# Minibinder swaps against a fibronectin type-III domain-containing protein

The target is a fibronectin type-III domain-containing protein from a marine sediment metagenome.

Target sequence: MVKLNGPMFSMDARGKLADSIVFSIWKGRNYARSLVTPSNPQSGPQTGMRSMMKFLAQQWTNLDSTEKADWLTRAQQTVISNFNAYVSFNMLRWRSYLNPSKLIPADETGTQPGVSVTTVTGGIRQCSLSIADHATDKPDWAYVIHRGTTGFTPAFSNVIAVVEWDSGGTTTYVDTPLSAGTYYYRIYGTLDTGLKGVVEAEVNGVAT

Starting binder sequence: SESFIDQLIESGDEEELEELLMIIMNIIFIFAQKHGDEEVEAEALRIYLEFFSTDDLEVMRELLYQAKDLLEEVLEKYLQ

Predicted complex (target, then binder):
């Protein structure tokens, strides 16, 4: 049986519709961006931005039903999905170097995570970080990892990763690929309320 | 290619591919939530997570084609 004006026509029509919708949003977004004069946006923050996007997506399934319901309430006010509200709000916070939250709004409550104890083990083209929790005042959501030169101040521009906290007491991260040299790190843990932990003193490792 | 989405997937840099992903996924998640489509939501979340888990531009392009296909599926399924 020969198909005429069937699924192929329908798929072609939907493909044109998808293109039209996406193009319209893309064009509108670029116009709005050109009206705003950025104060020198840099590719350096992009690593931290991508790592936060990954972390937020990774953690979405770990929000409970009450948390997702609160994001749905926020989403209905702006005609977006609960997931879009969760990502959008937390990326807005993150662009200001504020930590993500499962709560809306982020209230930064709880016991501040204490200083972690990080061991850096150098390897071929890498540094492996082993981040041990503070003995009593543990984070519950993430570790934020910064890399810089010796004596650097942790800042949004030098974040290399936002990693899921390991409830087993030690969180691991492999910084790779690296050229041969010495690499310096500053780390803090977070609570899922957005509360920032105490920043660990600088540690270092040697990649070969 | 005549498709704007296809052209952007093939010629875009990493930042442009990320922006395209965000646009497509925002639309998909709106429909998934509105219709309670857990299967679409799970697939969209998988694509989203994998996209931000890779440094390989070709993998990003492959994931964007999957996102485009899911968007077309969602529009066909829910847009009368």
């Amino acid at each position: 049986m020969v198909k005429l004006n069937g699924p192929m026509f329908s798929m072609d029509a939907r493909g044109k519709l998808a293109d039209s919708i996406v193009f319209s949003i893309w064009k509108g977004r670029n116009y709005a961006r050109s009206l705003v004069t950025p104060s020198n946006p840099q590719s350096g923050p992009q690593t931290g931005m991508r790592s936060m996007m990954k972390f937020l997506a990774q953690q979405w399934t770990n929000l409970d039903s009450t948390e997702k319901a609160d994001w749905l309430t926020r989403a209905q006010q702006t005609v977006i999905s609960n997931f879009n509200a969760y990502v959008s709000f937390n990326m807005l916070r993150w662009r200001s170097y504020l930590n993500p939250s499962k709560l809306i709004p982020a209230d930064e409550t709880g016991t501040q995570p204490g200083v972690s104890v990080t061991t850096v083990t150098g390897g071929i083209r890498q540094c492996s970080l082993s981040i041990a929790d503070h003995a009593t005042d543990k984070p519950d959501w993430a570790y934020v990892i910064h890399r810089g030169t010796t004596g650097f101040t942790p800042a949004f521009s030098n974040v290399i990763a936002v990693v899921e906290w390991d409830s087993g007491g030690t969180t691991t991260y492999v910084d790779t690929p690296l050229s041969a040299g010495t690499y310096y790190y500053r780390i803090y843990g977070t609570l899922d309320t957005g509360l920032k932990g105490v920043v660990e003193a600088e540690v270092n490792g040697v990649a070969t | 290619s005549e498709s704007f989405i296809d052209q952007l997937i093939e010629s875009g840099d990493e930042e442009e591919l990320e922006e395209l992903l965000m646009i497509i996924m925002n639309i998909i998640f709106i429909f998934a939530q509105k219709h309670g489509d857990e299967e679409v939501e799970a697939e969209a979340l998988r694509i989203y997570l994998e996209f931000f888990s890779t440094d390989d531009l070709e993998v990003m392009r492959e994931l964007l084609y999957q996102a485009k296909d899911l968007l077309e599926e969602v529009l066909e399924k829910y847009l009368q």

Nothing here has been tested at the bench: structures and effects on binding alike are model predictions.

## 1. D55N

Swapping D55N into the starting design, the first parent, leaves predicted binding unchanged. The binder's loop residue D55 has no steady contact with the target, and asparagine only grazes target R50. Removing this peripheral charge seems to matter little, and the parent stays.

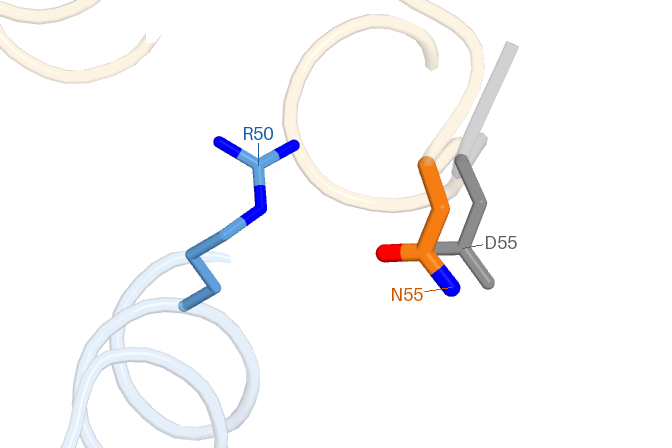
D55N beside target R50, with the old side chain in gray, the new one in orange and target residues in blue. Each close-up shows one of several predicted models, with close polar atoms joined by dashes; the description keeps to bonds found in a majority of the models.

## 2. L45Q and F52L

The L45Q, F52L mutant shows a large predicted loss and is dropped. Both swaps sit on binder helix 3. L45 lies against target W60 and F83, whereas the polar glutamine keeps only W60. F52 rests on target R50, M53 and K54; leucine keeps the last two but holds R50 only through a backbone hydrogen bond. Binder Y48 also loses target M53. Thinner nonpolar packing is a likely cause, though either swap could be responsible.

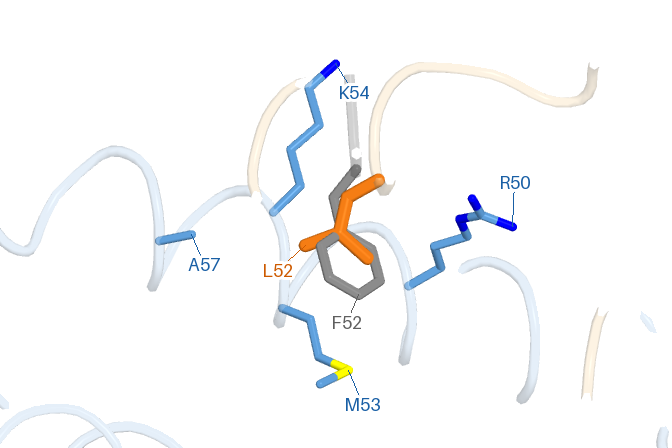
F52L with target R50, M53, K54 and A57.

## 3. I30Q and F52D

With I30Q and F52D, predicted binding is sharply reduced, so the parent stands. In the parent, I30 on helix 2 touches target I80, and F52 covers target R50, M53 and K54. The mutant cannot be placed reliably on the target, so its contacts are unknown. Replacing hydrophobic side chains with an amide and an acid plausibly removes packing that holds the binder in position.

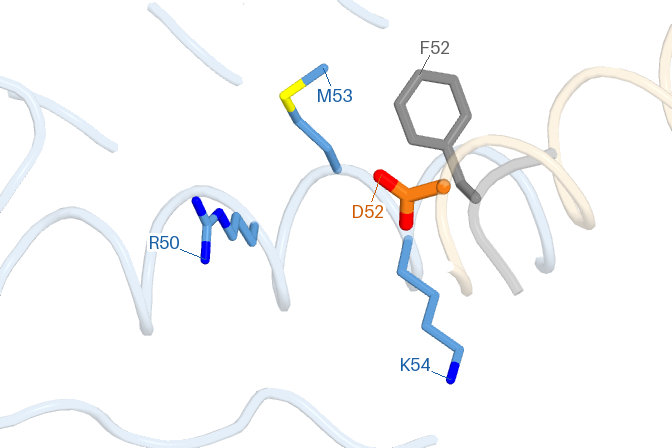
F52D with target R50, M53 and K54.

## 4. E15M and E76R

E15M with E76R brings no appreciable predicted change, and neither is kept. On helix 2, position 15 trades a salt bridge to target R33 for methionine contacts with target S39 and P41. On helix 4, E76 leans on target R14, which the like-charged arginine hardly reaches. Either these contacts are dispensable or the effects cancel.

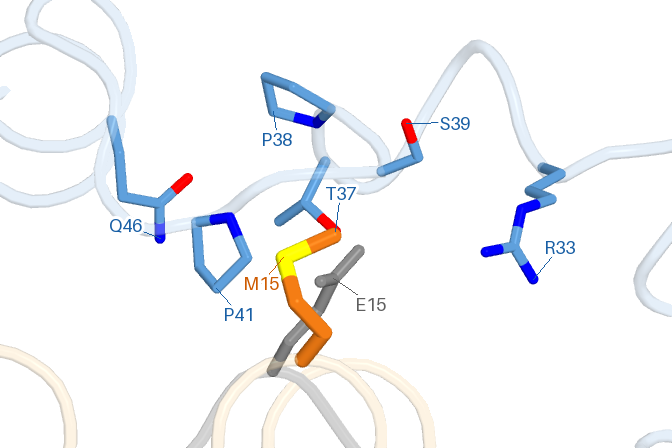
E15M with target R33, S39, P41 and nearby residues.

## 5. Y48F and L49I

Y48F and L49I together give a predicted gain, and this mutant becomes the parent. On helix 3, F48 keeps the tyrosine's contacts with target M53, A57 and F83, a nonpolar patch that may suit a ring without a hydroxyl. L49 meets only target Q58, while the branched I49 also reaches target K54 and A57. Elsewhere, binder M22 gains contacts with target N84 and V87, and binder S53 hydrogen-bonds to target K54. The fit looks snugger, but neither swap can be credited alone.

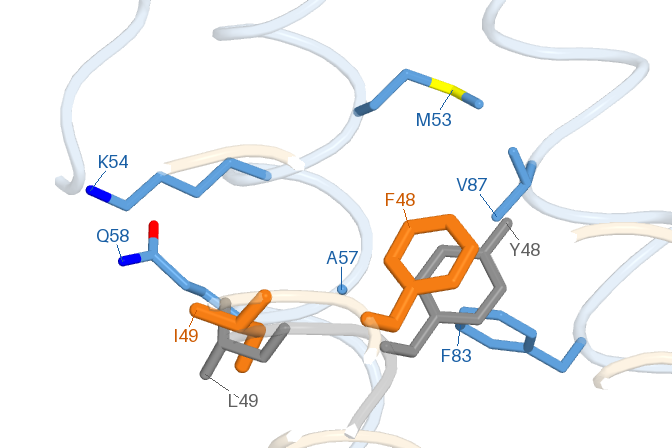
Y48F and L49I with target M53, K54, A57, Q58, F83 and V87.

## 6. E16T

Predicted binding is unchanged by E16T, which is not carried forward. Glutamate and threonine at this helix 2 position both rest against target W26, suggesting that the contact needs neither the charge nor the longer side chain.

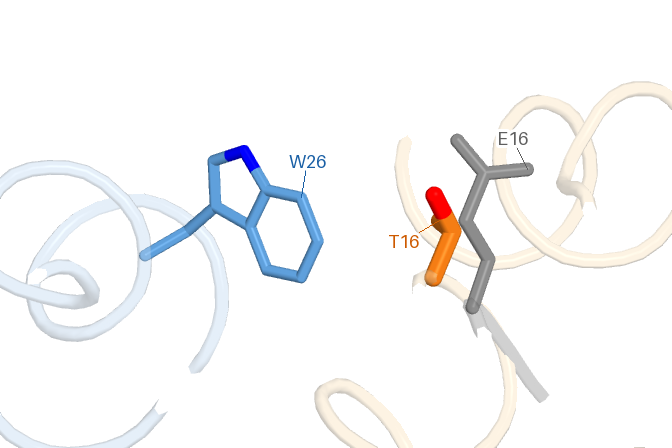
E16T beside target W26.

## 7. L8A and I30K

The L8A, I30K mutant is expected to bind about as well as the parent, which stays. Shortening L8 on helix 1 gives up its contact with target W26, although binder L20 now meets that ring. I30 touches target S81 in this parent, and the longer lysine reaches both I80 and S81. Binder M22 loses target V87. Small gains and losses may be offsetting each other.

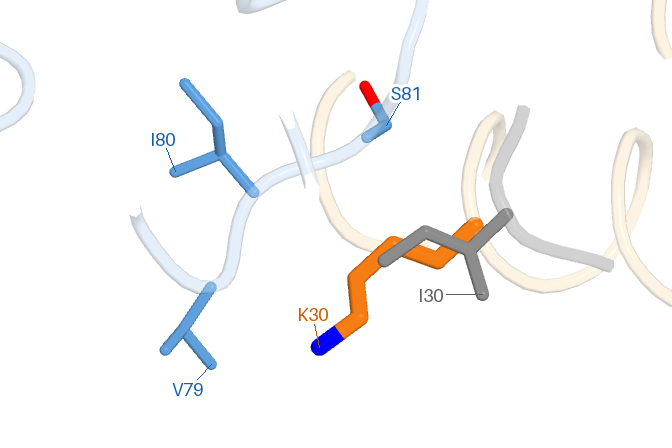
I30K with target V79, I80 and S81.

## 8. I5V and E19V

Combining I5V and E19V makes no real difference to predicted binding, and the parent is retained. V5 on helix 1 preserves the isoleucine's contacts with target D19 and V22. V19 on helix 2 still lies against target W26 and R29 but forfeits the glutamate's salt bridges to target R29 and R33. Those bridges appear expendable, as ion pairs exposed to water often are.

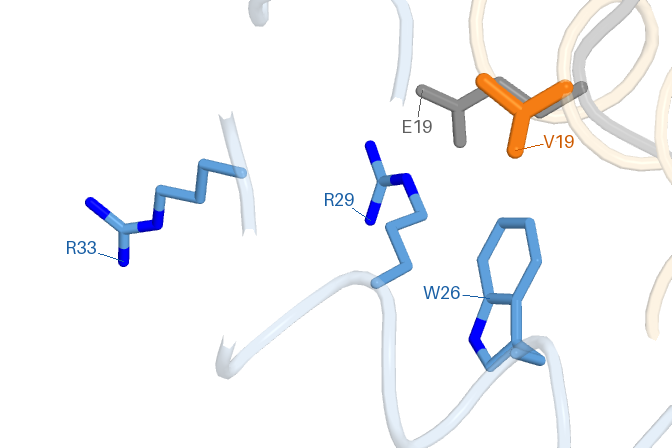
E19V with target W26, R29 and R33.

## 9. S3Y and E41V

S3Y plus E41V is neutral for predicted binding, so both are left behind. Near the binder's N-terminus, tyrosine replaces the serine's hydrogen bond to target D19 with packing against target G15, K16 and D19. On helix 3, E41 hydrogen-bonds to target W60 and pairs with target K68, whereas valine just brushes W60. The added surface may compensate for the lost polar contacts, or neither may count for much.

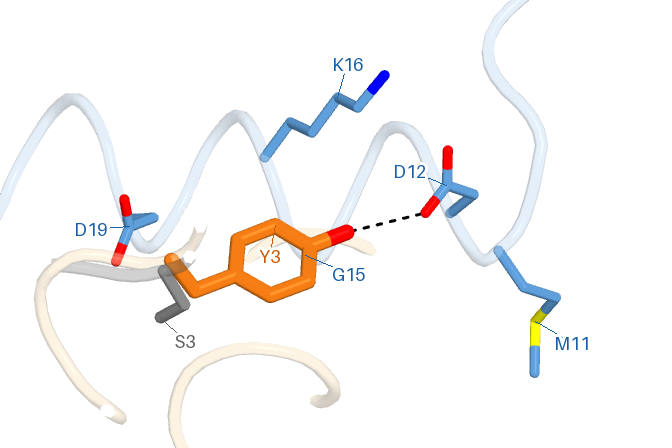
S3Y with target G15, K16, D19 and nearby residues.

## 10. N26D

N26D improves predicted binding and gives the next parent. At this helix 2 position, both side chains sit against target I80 and N84 and hydrogen-bond to target S81, including its backbone. A backbone hydrogen bond to N84 is lost, so the contacts alone do not explain the gain. One possibility is that a carboxylate accepts stronger hydrogen bonds than an amide here, where the target's loop enters a helix. The start of a helix often favors negative charge.

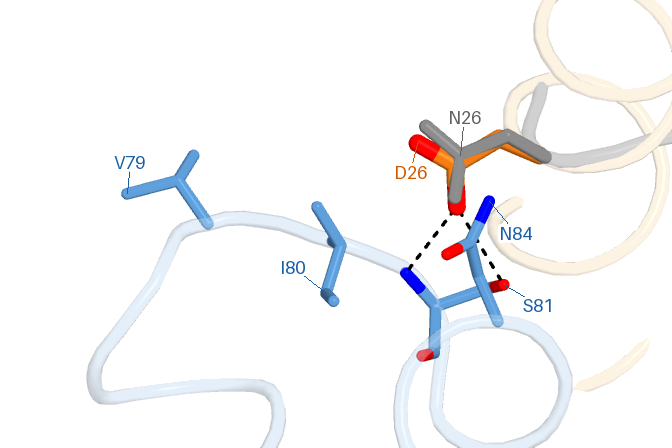
N26D with target V79, I80, S81 and N84.

## 11. I30K and D55N

The I30K, D55N mutant is expected to be a stronger binder and takes over as parent. K30 keeps the isoleucine's contacts with target I80 and S81, and adds a hydrogen bond to the backbone of target V79. N55 again only skims target R50.

Both swaps appeared earlier in neutral mutants, D55N alone and I30K with L8A. The new hydrogen bond makes K30 the likelier contributor, perhaps steadied by binder D26 a helical turn away, but no mutant isolates it.

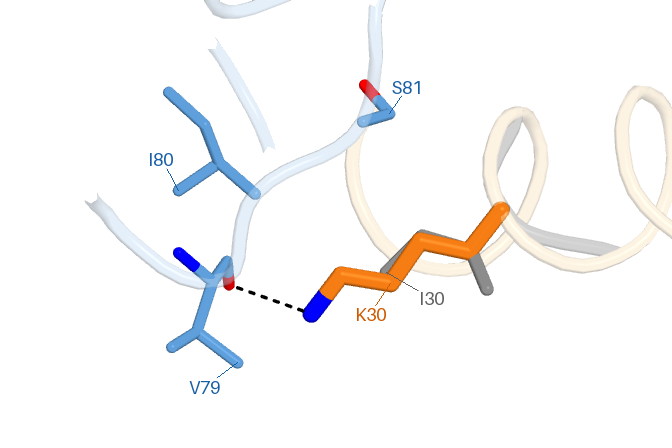
I30K with the target loop residues V79, I80 and S81.

## 12. E18A and F52L

A large predicted loss follows E18A and F52L, and the parent stays. Alanine removes the salt bridge between E18, on helix 2, and target R50. L52 again keeps target M53 and K54 but no longer lies along R50, and binder S53 loses its packing against K54. Both swaps thus loosen the hold on R50. F52L is shared with the similarly poor mutant 2, which casts suspicion on it without clearing E18A.

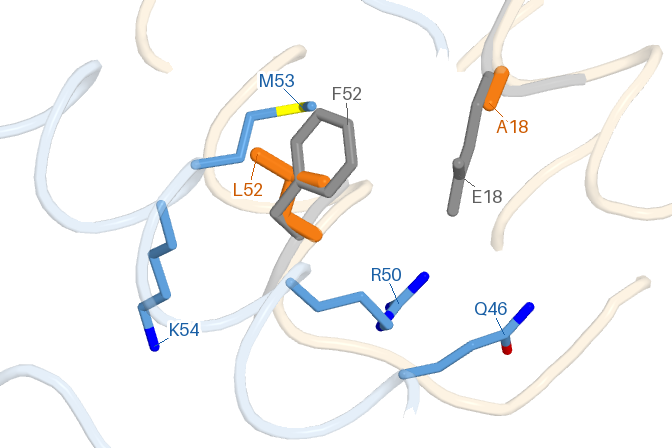
F52L and E18A with target Q46, R50, M53 and K54.

## 13. D26N and L45M

D26N with L45M is expected to be a much weaker binder and is discarded. M45 touches the same target residues as the leucine: A57, W60 and F83. Restoring N26, however, shifts its hydrogen bonding from target S81 to N84 and loses target I80. Binder K30 also lets go of target V79 and I80, supporting the idea that D26 and K30 work together. The reversal of a helpful swap probably explains part of the loss, though the more flexible methionine may add to it.

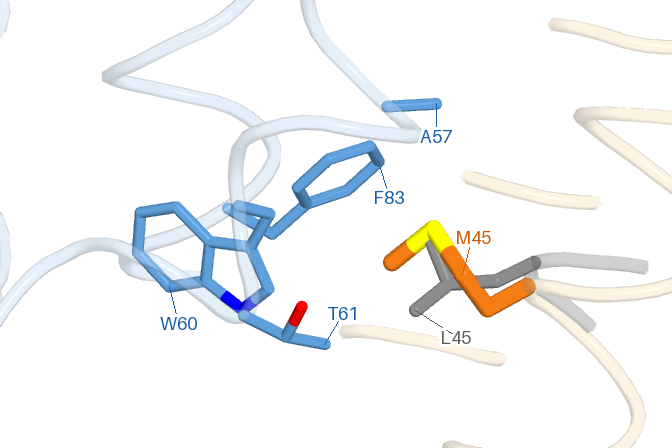
L45M with target A57, W60, T61 and F83.

## 14. F52Q

F52Q alone reduces predicted binding, so phenylalanine stays. Glutamine retains target M53 and K54 but loses R50, and a new contact between binder E18 and target M53 does not make up the difference. This swap isolates position 52. Together with the leucine and aspartate mutants, it suggests that the site wants a broad ring spanning the methionine and the aliphatic stems of the arginine and lysine.

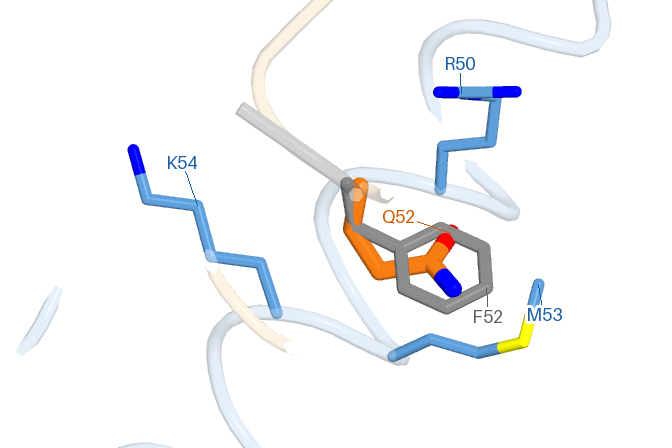
F52Q with target R50, M53 and K54.

## 15. F29Y

The F29Y swap produces a predicted loss and is not kept. Both rings sit on helix 2 against target F83, so the contacts offer no explanation. The added hydroxyl may crowd the site or be buried without a partner.

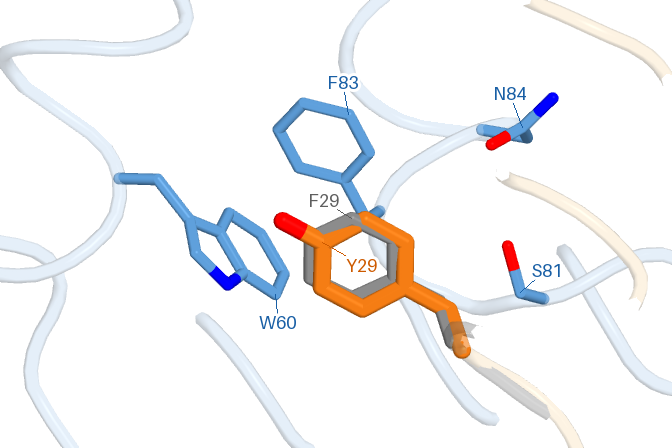
F29Y with target W60, S81, F83 and N84.

## The best design

Mutant 11 is the best overall, carrying N26D, I30K, Y48F, L49I and D55N. Its predicted binding is greatly improved over the start, and its interface is modelled with confidence.

Final binder sequence: SESFIDQLIESGDEEELEELLMIIMDIIFKFAQKHGDEEVEAEALRIFIEFFSTNDLEVMRELLYQAKDLLEEVLEKYLQ

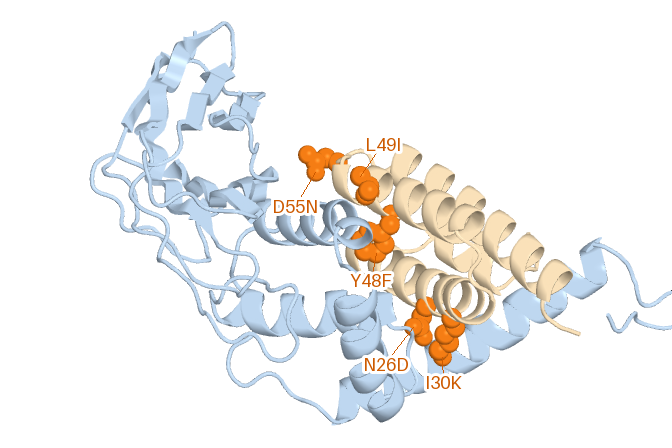
The final complex, with the target in pale blue, the binder in pale orange and side chains that differ from the start as orange spheres.

## What this target wants

The predictions favor a hydrophobic helix 3 facing target R50, M53, K54, A57, W60 and F83. Binder F52 has the strongest support, since every mutant replacing it shows a predicted loss. Keep L45, F48 and I49 alongside it, although each was tested only in a pair.

At the target's V79–S81 loop, the predictions favor hydrogen-bonding side chains on helix 2: aspartate at binder position 26 and, less certainly, lysine at 30. Next to them, binder position 29 prefers phenylalanine against target F83.

Binder F4, I23, I27, L71 and L75 cover the target surface from L17 to W26, but their importance is untested. Binder positions 3, 5, 8, 15, 16, 19, 41 and 76 tolerate the swaps tried, mostly in pairs, and appear to offer little to gain. Avoid smaller or polar residues at 52, tyrosine at 29 and a return to asparagine at 26, and be wary of changing L45 or breaking the salt bridge from binder E18 to target R50.